User: How does a small protein grip a site that combines an exposed strand edge, which offers backbone hydrogen bonds, with a helix bearing both greasy and polar side chains? My target is an acyl-CoA thioesterase from Actinomycetota, possibly one domain of it.

Target: MGEESWLELRFRDVDAFGHVYHAEYLTFLDTLRARWFASVGVDDPEQYVVARVEIDYLSSLVLADDRVRATFEVERVGTSSVTLREAVIAGDGREVARTRVVVVLRDPATGASRPVRDHERTALALSKSSGSLD

Starting minibinder: SRLAAIMRRAEEVAPQLADPAVRAAFRFLLLYSLQKAVERGMVLPDDPVIERLPSGGVSVRLQDGPSYLSLEVSRRTDADGEERLTIIFELRQ

Folding the sequences together gives this model.
Amino acid sequence: MGEESWLELRFRDVDAFGHVYHAEYLTFLDTLRARWFASVGVDDPEQYVVARVEIDYLSSLVLADDRVRATFEVERVGTSSVTLREAVIAGDGREVARTRVVVVLRDPATGASRPVRDHERTALALSKSSGSLD
Amino acid sequence: SRLAAIMRRAEEVAPQLADPAVRAAFRFLLLYSLQKAVERGMVLPDDPVIERLPSGGVSVRLQDGPSYLSLEVSRRTDADGEERLTIIFELRQ
Repeated sequence: MGEESWLELRFRDVDAFGHVYHAEYLTFLDTLRARWFASVGVDDPEQYVVARVEIDYLSSLVLADDRVRATFEVERVGTSSVTLREAVIAGDGREVARTRVVVVLRDPATGASRPVRDHERTALALSKSSGSLD
Repeated sequence: SRLAAIMRRAEEVAPQLADPAVRAAFRFLLLYSLQKAVERGMVLPDDPVIERLPSGGVSVRLQDGPSYLSLEVSRRTDADGEERLTIIFELRQ
């Protein structure tokens, strides 16, 4: 689902040597993850905090790569958290980064963590098991 | 500046920051991390803990009461010969 959402690379994303700043990969993922959460049915899909990210940068992005997309796979659903395995894919199909991310769902009214709701847990579990039907 | 002071200390303790590519990546990830911490209400302390990782990479930790920011940046070669820049970022409140 999220692998069909693209972000265009911008001149402001690259350093003086034409390489996309390493921190921008995290910004791309934050945007694309919110879209993916919306697509699978997570409530308030922009209302989370990134509690932990492990990222491996596999190859450079340059402005000529034009755009990026991402893939998202549920590794675990905790009480208030979701652990995702993610990848950043360049316009030519190269996997340029691979991540493992823990997000904590947030109640926007209080700013505190909130539990994963039953319908969200079901939707995330269905996303996790869908790959096994291949 | 606060960023410049952290960078100088990190370069003194972490051998991997001798590599300009690792140093540049660390600088911008540190800036990103500090911005995220401030956005979430953390008061940036004057006394960050800056340490060398076993890999030769760098660890930065800032503590504000129960809240903390942790950033680790290192480059390593895996068993297949592939080089990776590995980042672990953690922000707790």

Advisor: The binder pairs its fourth strand with that edge, from target Ala51 to Tyr57, and lays its second helix against target Tyr21, His22, Ala23 and Leu26. All structures and binding effects here are computed, not measured.

User: Should I prioritize p.Leu85Phe when choosing which binders to make?

Advisor: Binder Leu85, on the pairing strand, rests against target His22 and Tyr57 and bonds to the latter's backbone. No, deprioritize it; predicted binding falls. The mutant cannot be placed reliably, so crowding by the ring is only a guess.

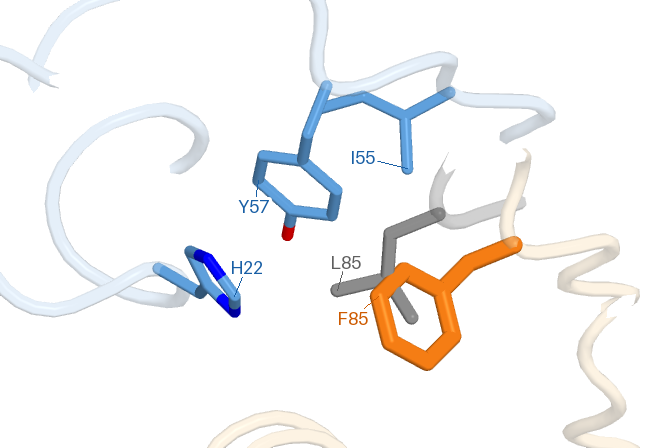
Binder p.Leu85Phe, with the old side chain gray, the new one orange, and target His22, Ile55 and Tyr57 blue. Each close-up shows one of several predicted models, with close polar atoms joined by dashes; a bond that most other predictions lack is treated as absent in the text.

User: Suppose p.Leu85Phe comes with p.Thr86Ser, p.Ile88His and p.Glu90Phe. What happens?

Advisor: Along that strand, binder Thr86 hydrogen-bonds to target Asp56, Ile88 touches target Glu54, and Glu90 forms a salt bridge with target Arg52. Binding is predicted to weaken greatly. No dependable structure emerges, though giving up the charge pair may add to the cost of Phe85.

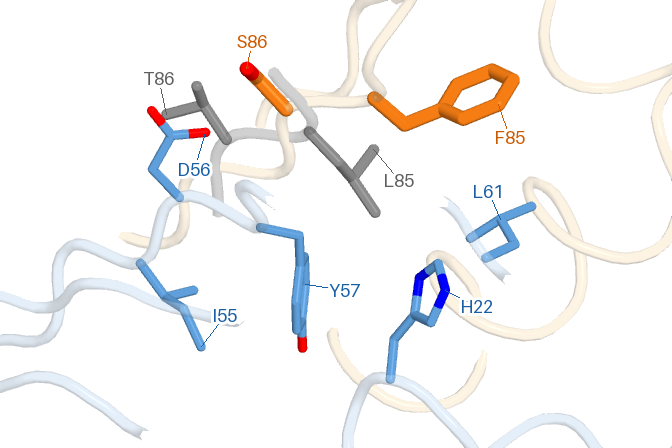
Binder p.Leu85Phe and p.Thr86Ser near target His22, Asp56 and Tyr57.

User: Is p.Ala21Glu neutral as far as binding goes?

Advisor: Binder Ala21, in the second helix, has no steady target contact. No, it is predicted to be highly beneficial, and this mutant becomes the baseline. Glutamate touches target His22 and hydrogen-bonds to it, so the longer, polar side chain may help by reaching a partner that alanine cannot.

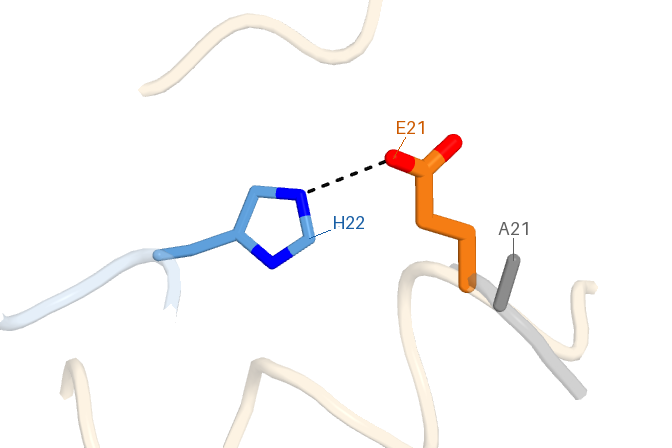
Binder p.Ala21Glu beside target His22.

User: Should I prioritize p.Ala25Leu, p.Arg76Met, p.Leu85Ile and p.Thr86Tyr together?

Advisor: Binder Ala25 meets target His22 from the helix, while Arg76, on the third strand, has no lasting contact. Leu85 and Thr86 engage target His22, Tyr57 and Asp56. No, predicted binding falls sharply. The complex is too uncertain to interpret, and no single replacement can be blamed.

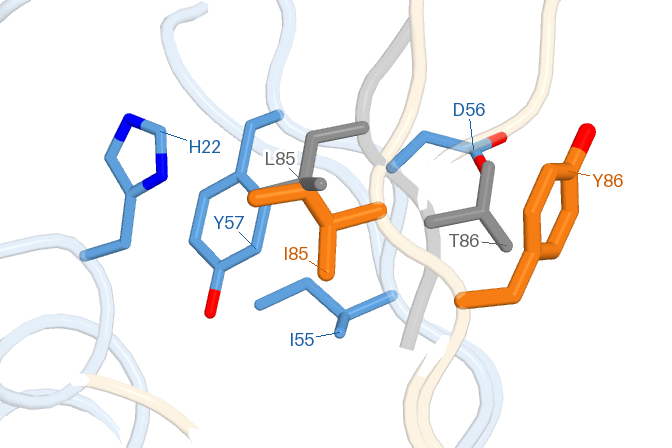
Binder p.Leu85Ile and p.Thr86Tyr near target His22, Asp56 and Tyr57.

User: Suppose I introduce p.Ala25Thr, p.Leu85Ser, p.Thr86Gly and p.Phe89Ile?

Advisor: Besides those familiar positions, this alters binder Phe89, which meets target Val53 through both side chain and backbone. Expect much weaker binding. Thr25 still touches target His22, but Ser85 and Gly86 only graze the target strand, Ile89 keeps just the backbone bond, and binder Leu29 leaves target His22. Lost packing and glycine's flexibility plausibly loosen the strand pairing.

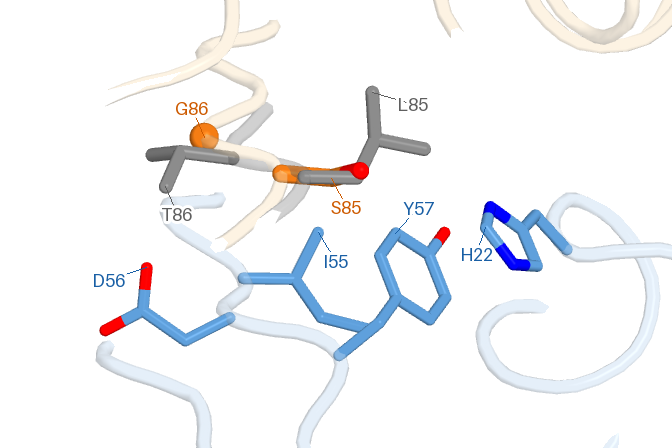
Binder p.Leu85Ser and p.Thr86Gly with target His22, Ile55, Asp56 and Tyr57.

User: Is p.Leu91Tyr a neutral change?

Advisor: Binder Leu91 pairs its backbone with target Ala51. No, it is predicted to be detrimental. Tyrosine keeps that bond, so the contacts do not explain the loss.

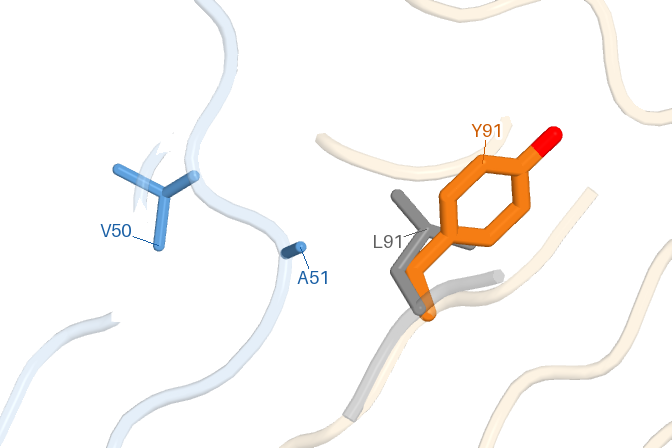
Binder p.Leu91Tyr beside target Val50 and Ala51.

User: Does p.Ile87Val deserve priority?

Advisor: Binder Ile87 sits mid-strand against target Ile55 and Tyr57, with a backbone bond to the former. Yes, predicted binding rises, and this becomes the baseline. Valine keeps the same contacts, which leaves the gain unexplained; a subtly easier fit is possible.

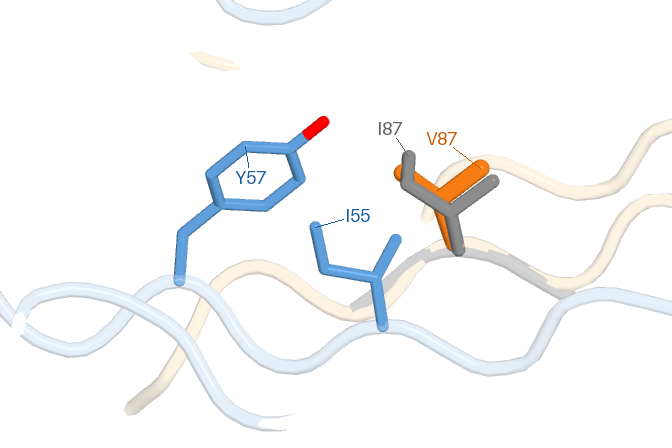
Binder p.Ile87Val against target Ile55 and Tyr57.

User: What happens if p.Lys36Phe is introduced?

Advisor: In the baseline, binder Lys36 reaches from the helix to form a salt bridge with target Asp30. Binding is expected to weaken. Phenylalanine finds target Val50, while binder Arg40 loses its packing against target Val49. The new greasy contact apparently cannot repay those losses.

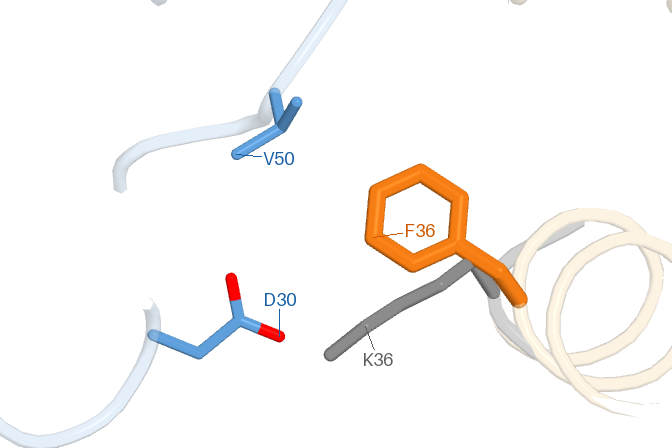
Binder p.Lys36Phe with target Asp30 and Val50.

User: Is the combination of p.Leu3Ile, p.Phe28Glu, p.Tyr32Phe and p.Phe89Gln neutral?

Advisor: Binder Leu3, in the first helix, has no steady contact. Phe28 leans on target Tyr21, Tyr32 touches target Leu26 and hydrogen-bonds to target Asp30, and Phe89 covers target Val53. No, it is predicted to be beneficial, and all four enter the baseline.

Glu28 touches target Tyr21 and His22, and hydrogen-bonds to that histidine and to the backbone of target His22 and Ala23. Phe32 lies against target Ala23 and Leu26, Gln89 keeps only its backbone bond, and Ile3 stays uninvolved. Binder Leu29 also gains target Leu26, and binder Arg92 gains target Ala51. A carboxylate suits the free backbone NH groups at a helix's start, but the gain may come from any part of this rearrangement.

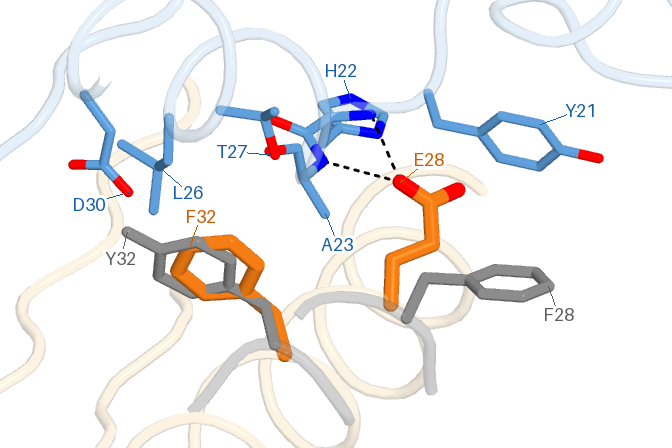
Binder p.Tyr32Phe and p.Phe28Glu with target Tyr21, His22, Ala23, Leu26 and Asp30.

User: Should I prioritize p.Val87Phe?

Advisor: Binder Val87 nestles against target Ile55 and Tyr57. There is no particular reason to; predicted binding is about unchanged, so valine stays. The ring keeps target Ile55 but trades target Tyr57 for Leu26. Binder Gln89 gains packing while Glu28 and Leu29 lose some contact, so the effects may cancel.

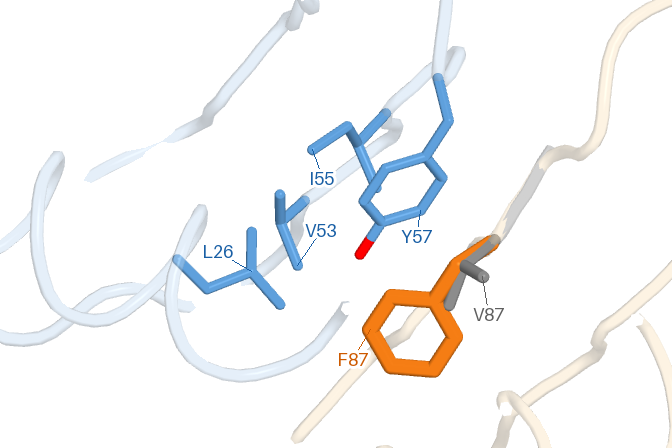
Binder p.Val87Phe among target Leu26, Val53, Ile55 and Tyr57.

User: Suppose the binder carries p.Glu28Ile. What then?

Advisor: Binder Glu28 supplies those hydrogen bonds to target His22 and Ala23. Little change is predicted. Isoleucine instead rests against target Tyr21 and Ala23, while binder Leu29 loses target Leu26. Nonpolar packing seems able to stand in for the polar bonds.

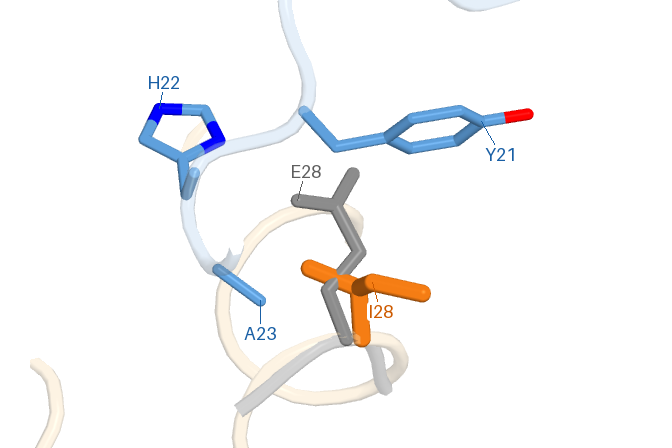
Binder p.Glu28Ile beside target Tyr21, His22 and Ala23.

User: Are p.Phe32Leu, p.Val87Trp, p.Ile88Leu and p.Gln93Trp neutral together?

Advisor: Binder Phe32 covers target Ala23 and Leu26, Val87 and Ile88 line the target strand, and Gln93, in a loop, just brushes target Arg106. No, they are predicted to be severely detrimental. Trp87 reaches target His22, Ala23 and Leu26 as well as the strand, Leu88 adds target Arg52, and Trp93 meets target Val49, yet Leu32 hardly reaches its partners. Bulky Trp87 might displace the binder helix, though nothing isolates its effect. Added contacts need not mean a better fit.

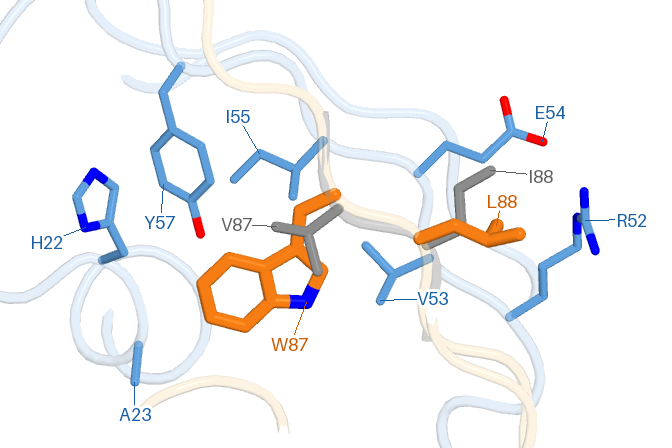
Binder p.Val87Trp and p.Ile88Leu with target His22, Ala23, Arg52, Glu54, Ile55 and Tyr57.

User: Is p.Arg40Val one to prioritize?

Advisor: Binder Arg40, in the second helix, touches target Val49 and hydrogen-bonds to the backbone of target Val50. Not particularly; modelled binding stays about level. Valine keeps the packing without the bond, and binder Arg92 slips off target Ala51, suggesting that neither lost contact is essential.

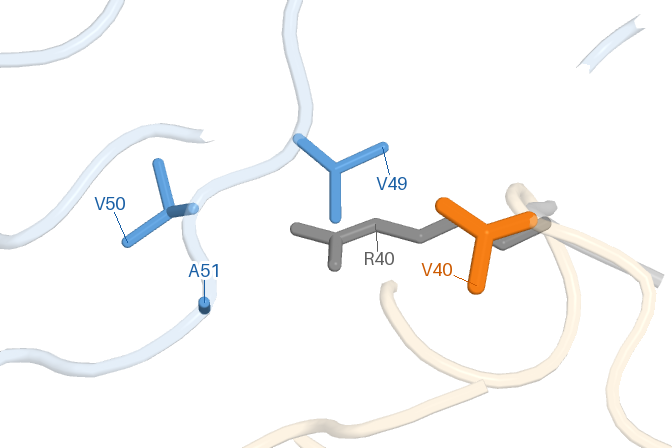
Binder p.Arg40Val near target Val49, Val50 and Ala51.

User: What would p.Ala25Leu do by itself?

Advisor: Binder Ala25 sits against target His22. Expect hardly any change in binding. Leucine keeps that contact and binder Glu28 gains packing against target Ala23, but Glu21 loses hold of the histidine and Glu28 loses its bond to the ring. Packing may compensate, so those hydrogen bonds look replaceable.

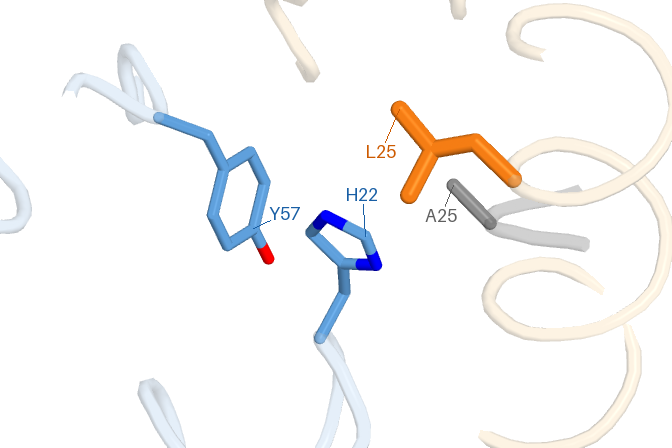
Binder p.Ala25Leu with target His22 and Tyr57.

User: Is a mutant with p.Phe32His, p.Arg40Pro, p.Glu90Asp and p.Arg92Lys neutral?

Advisor: From the binder helix, Phe32 meets target Ala23 and Leu26, and Arg40 meets target Val49 and Val50. From the strand, Glu90 pairs with target Arg52 and Arg92 touches target Ala51. Yes, it is predicted to be about neutral. His32 retains target Leu26 and Asp90 retains the salt bridge, while Pro40 and Lys92 make no steady contact. The retained interactions may be the more useful ones.

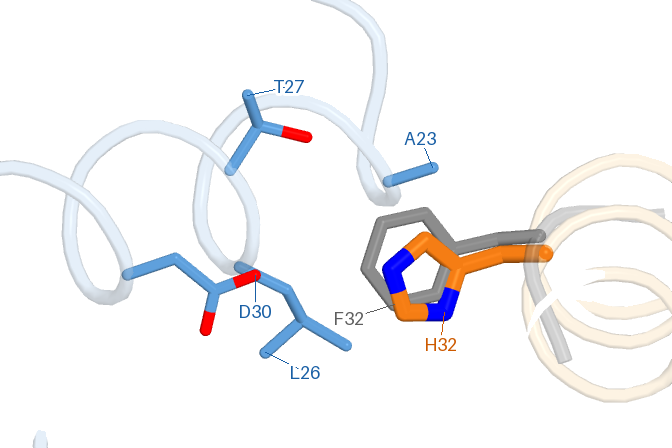
Binder p.Phe32His near target Ala23, Leu26, Thr27 and Asp30.

User: Should p.Glu28Ser be a priority?

Advisor: Binder Glu28 engages target Tyr21, His22 and Ala23. There is no special reason; computed binding is much the same. Serine still touches target Tyr21 and bonds to the backbone of target Ala23, although binder Leu85 loses target His22 and binder Arg92 loses target Ala51. This position appears to accept quite different chemistries.

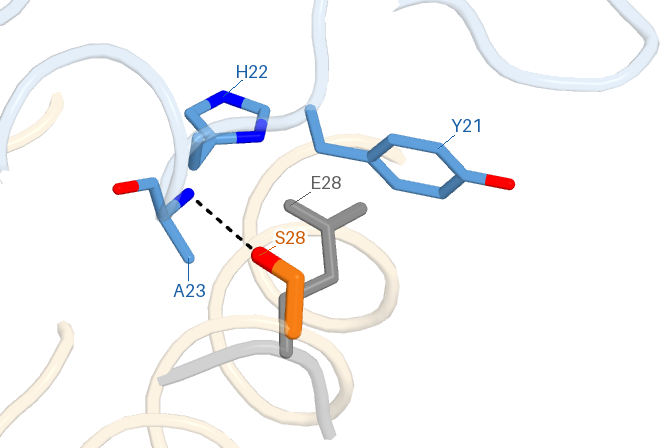
Binder p.Glu28Ser beside target Tyr21, His22 and Ala23.

User: Suppose p.Arg92Ala is introduced. What happens to binding?

Advisor: Binder Arg92 touches target Ala51 at the end of the pairing strand. Very little change is expected. Alanine gives up that contact, which is probably peripheral.

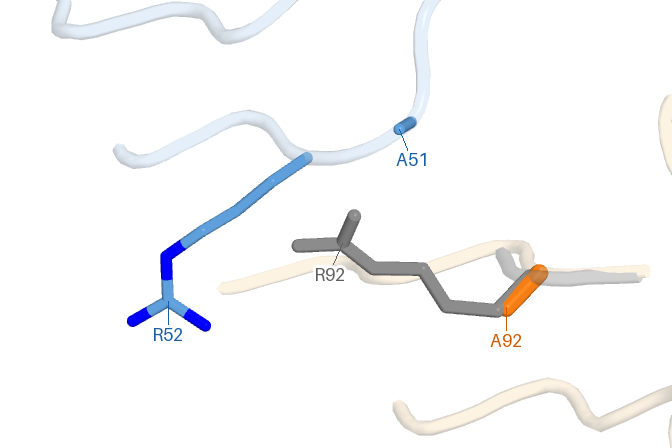
Binder p.Arg92Ala near target Ala51 and Arg52.

User: Is it neutral to combine p.Arg40Tyr, p.Glu82Arg, p.Val87Ile and p.Ile88Val?

Advisor: Binder Arg40 meets target Val49 and Val50, Val87 meets target Ile55 and Tyr57, and Ile88 meets target Glu54. Glu82, early in the fourth strand, has no steady partner on the target. No, the prediction is strongly detrimental. The replaced positions keep their contacts and binder Gln89 gains target Val53, but Glu21 loses target His22, Glu28 loses its bond to target Ala23, and binder Arg84 approaches target Arg98. Charge repulsion may contribute, as may undoing the favorable valine at binder position 87.

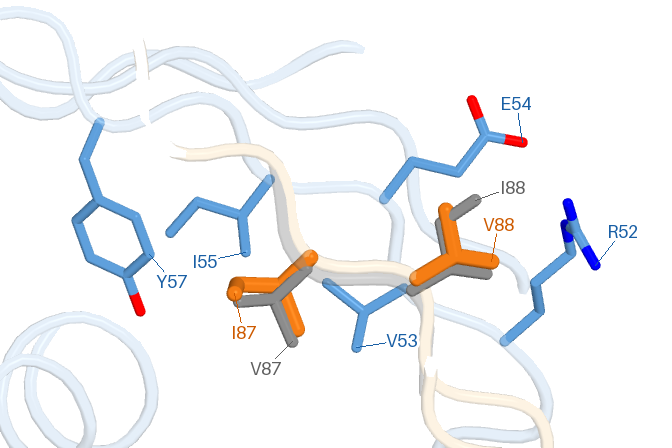
Binder p.Val87Ile and p.Ile88Val along target Arg52, Val53, Glu54, Ile55 and Tyr57.

User: Which design ranks highest overall?

Advisor: It is the baseline carrying p.Leu3Ile, p.Ala21Glu, p.Phe28Glu, p.Tyr32Phe, p.Ile87Val and p.Phe89Gln. Its interface is modelled with confidence, and its predicted binding is far better than the starting design's.

Its sequence: SRIAAIMRRAEEVAPQLADPEVRAAFRELLLFSLQKAVERGMVLPDDPVIERLPSGGVSVRLQDGPSYLSLEVSRRTDADGEERLTVIQELRQ

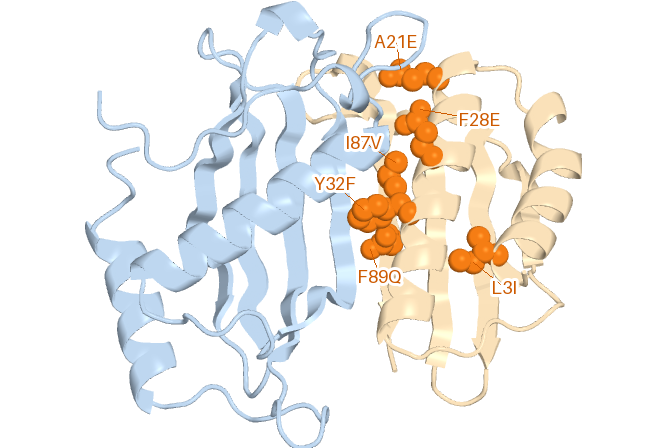
The whole final complex, with the target pale blue, the binder pale orange, and side chains that differ from the start as orange spheres.

User: So what does this target want from a binder?

Advisor: The predictions favor a strand whose positions 85, 87, 89 and 91 pair with the backbone of target Tyr57, Ile55, Val53 and Ala51. They prefer leucine at 85 and 91, and valine over isoleucine at 87, where phenylalanine also serves. Binder Thr86 and an acid at 90 complement target Asp56 and Arg52, though neither is tested alone.

On the binder helix, they favor Glu21 beside target His22 and Lys36 opposite target Asp30, with Leu29 and a ring at 32 covering target Leu26. Binder positions 28, 40 and 92 are permissive, and 25 accepts alanine or leucine.

They disfavor phenylalanine at 85 or 36 and tyrosine at 91. On the less direct evidence of combined replacements, they also argue against stripping down 85 and 86, pairing tryptophan at 87 with leucine at 32, and bringing positive charge near target Arg98.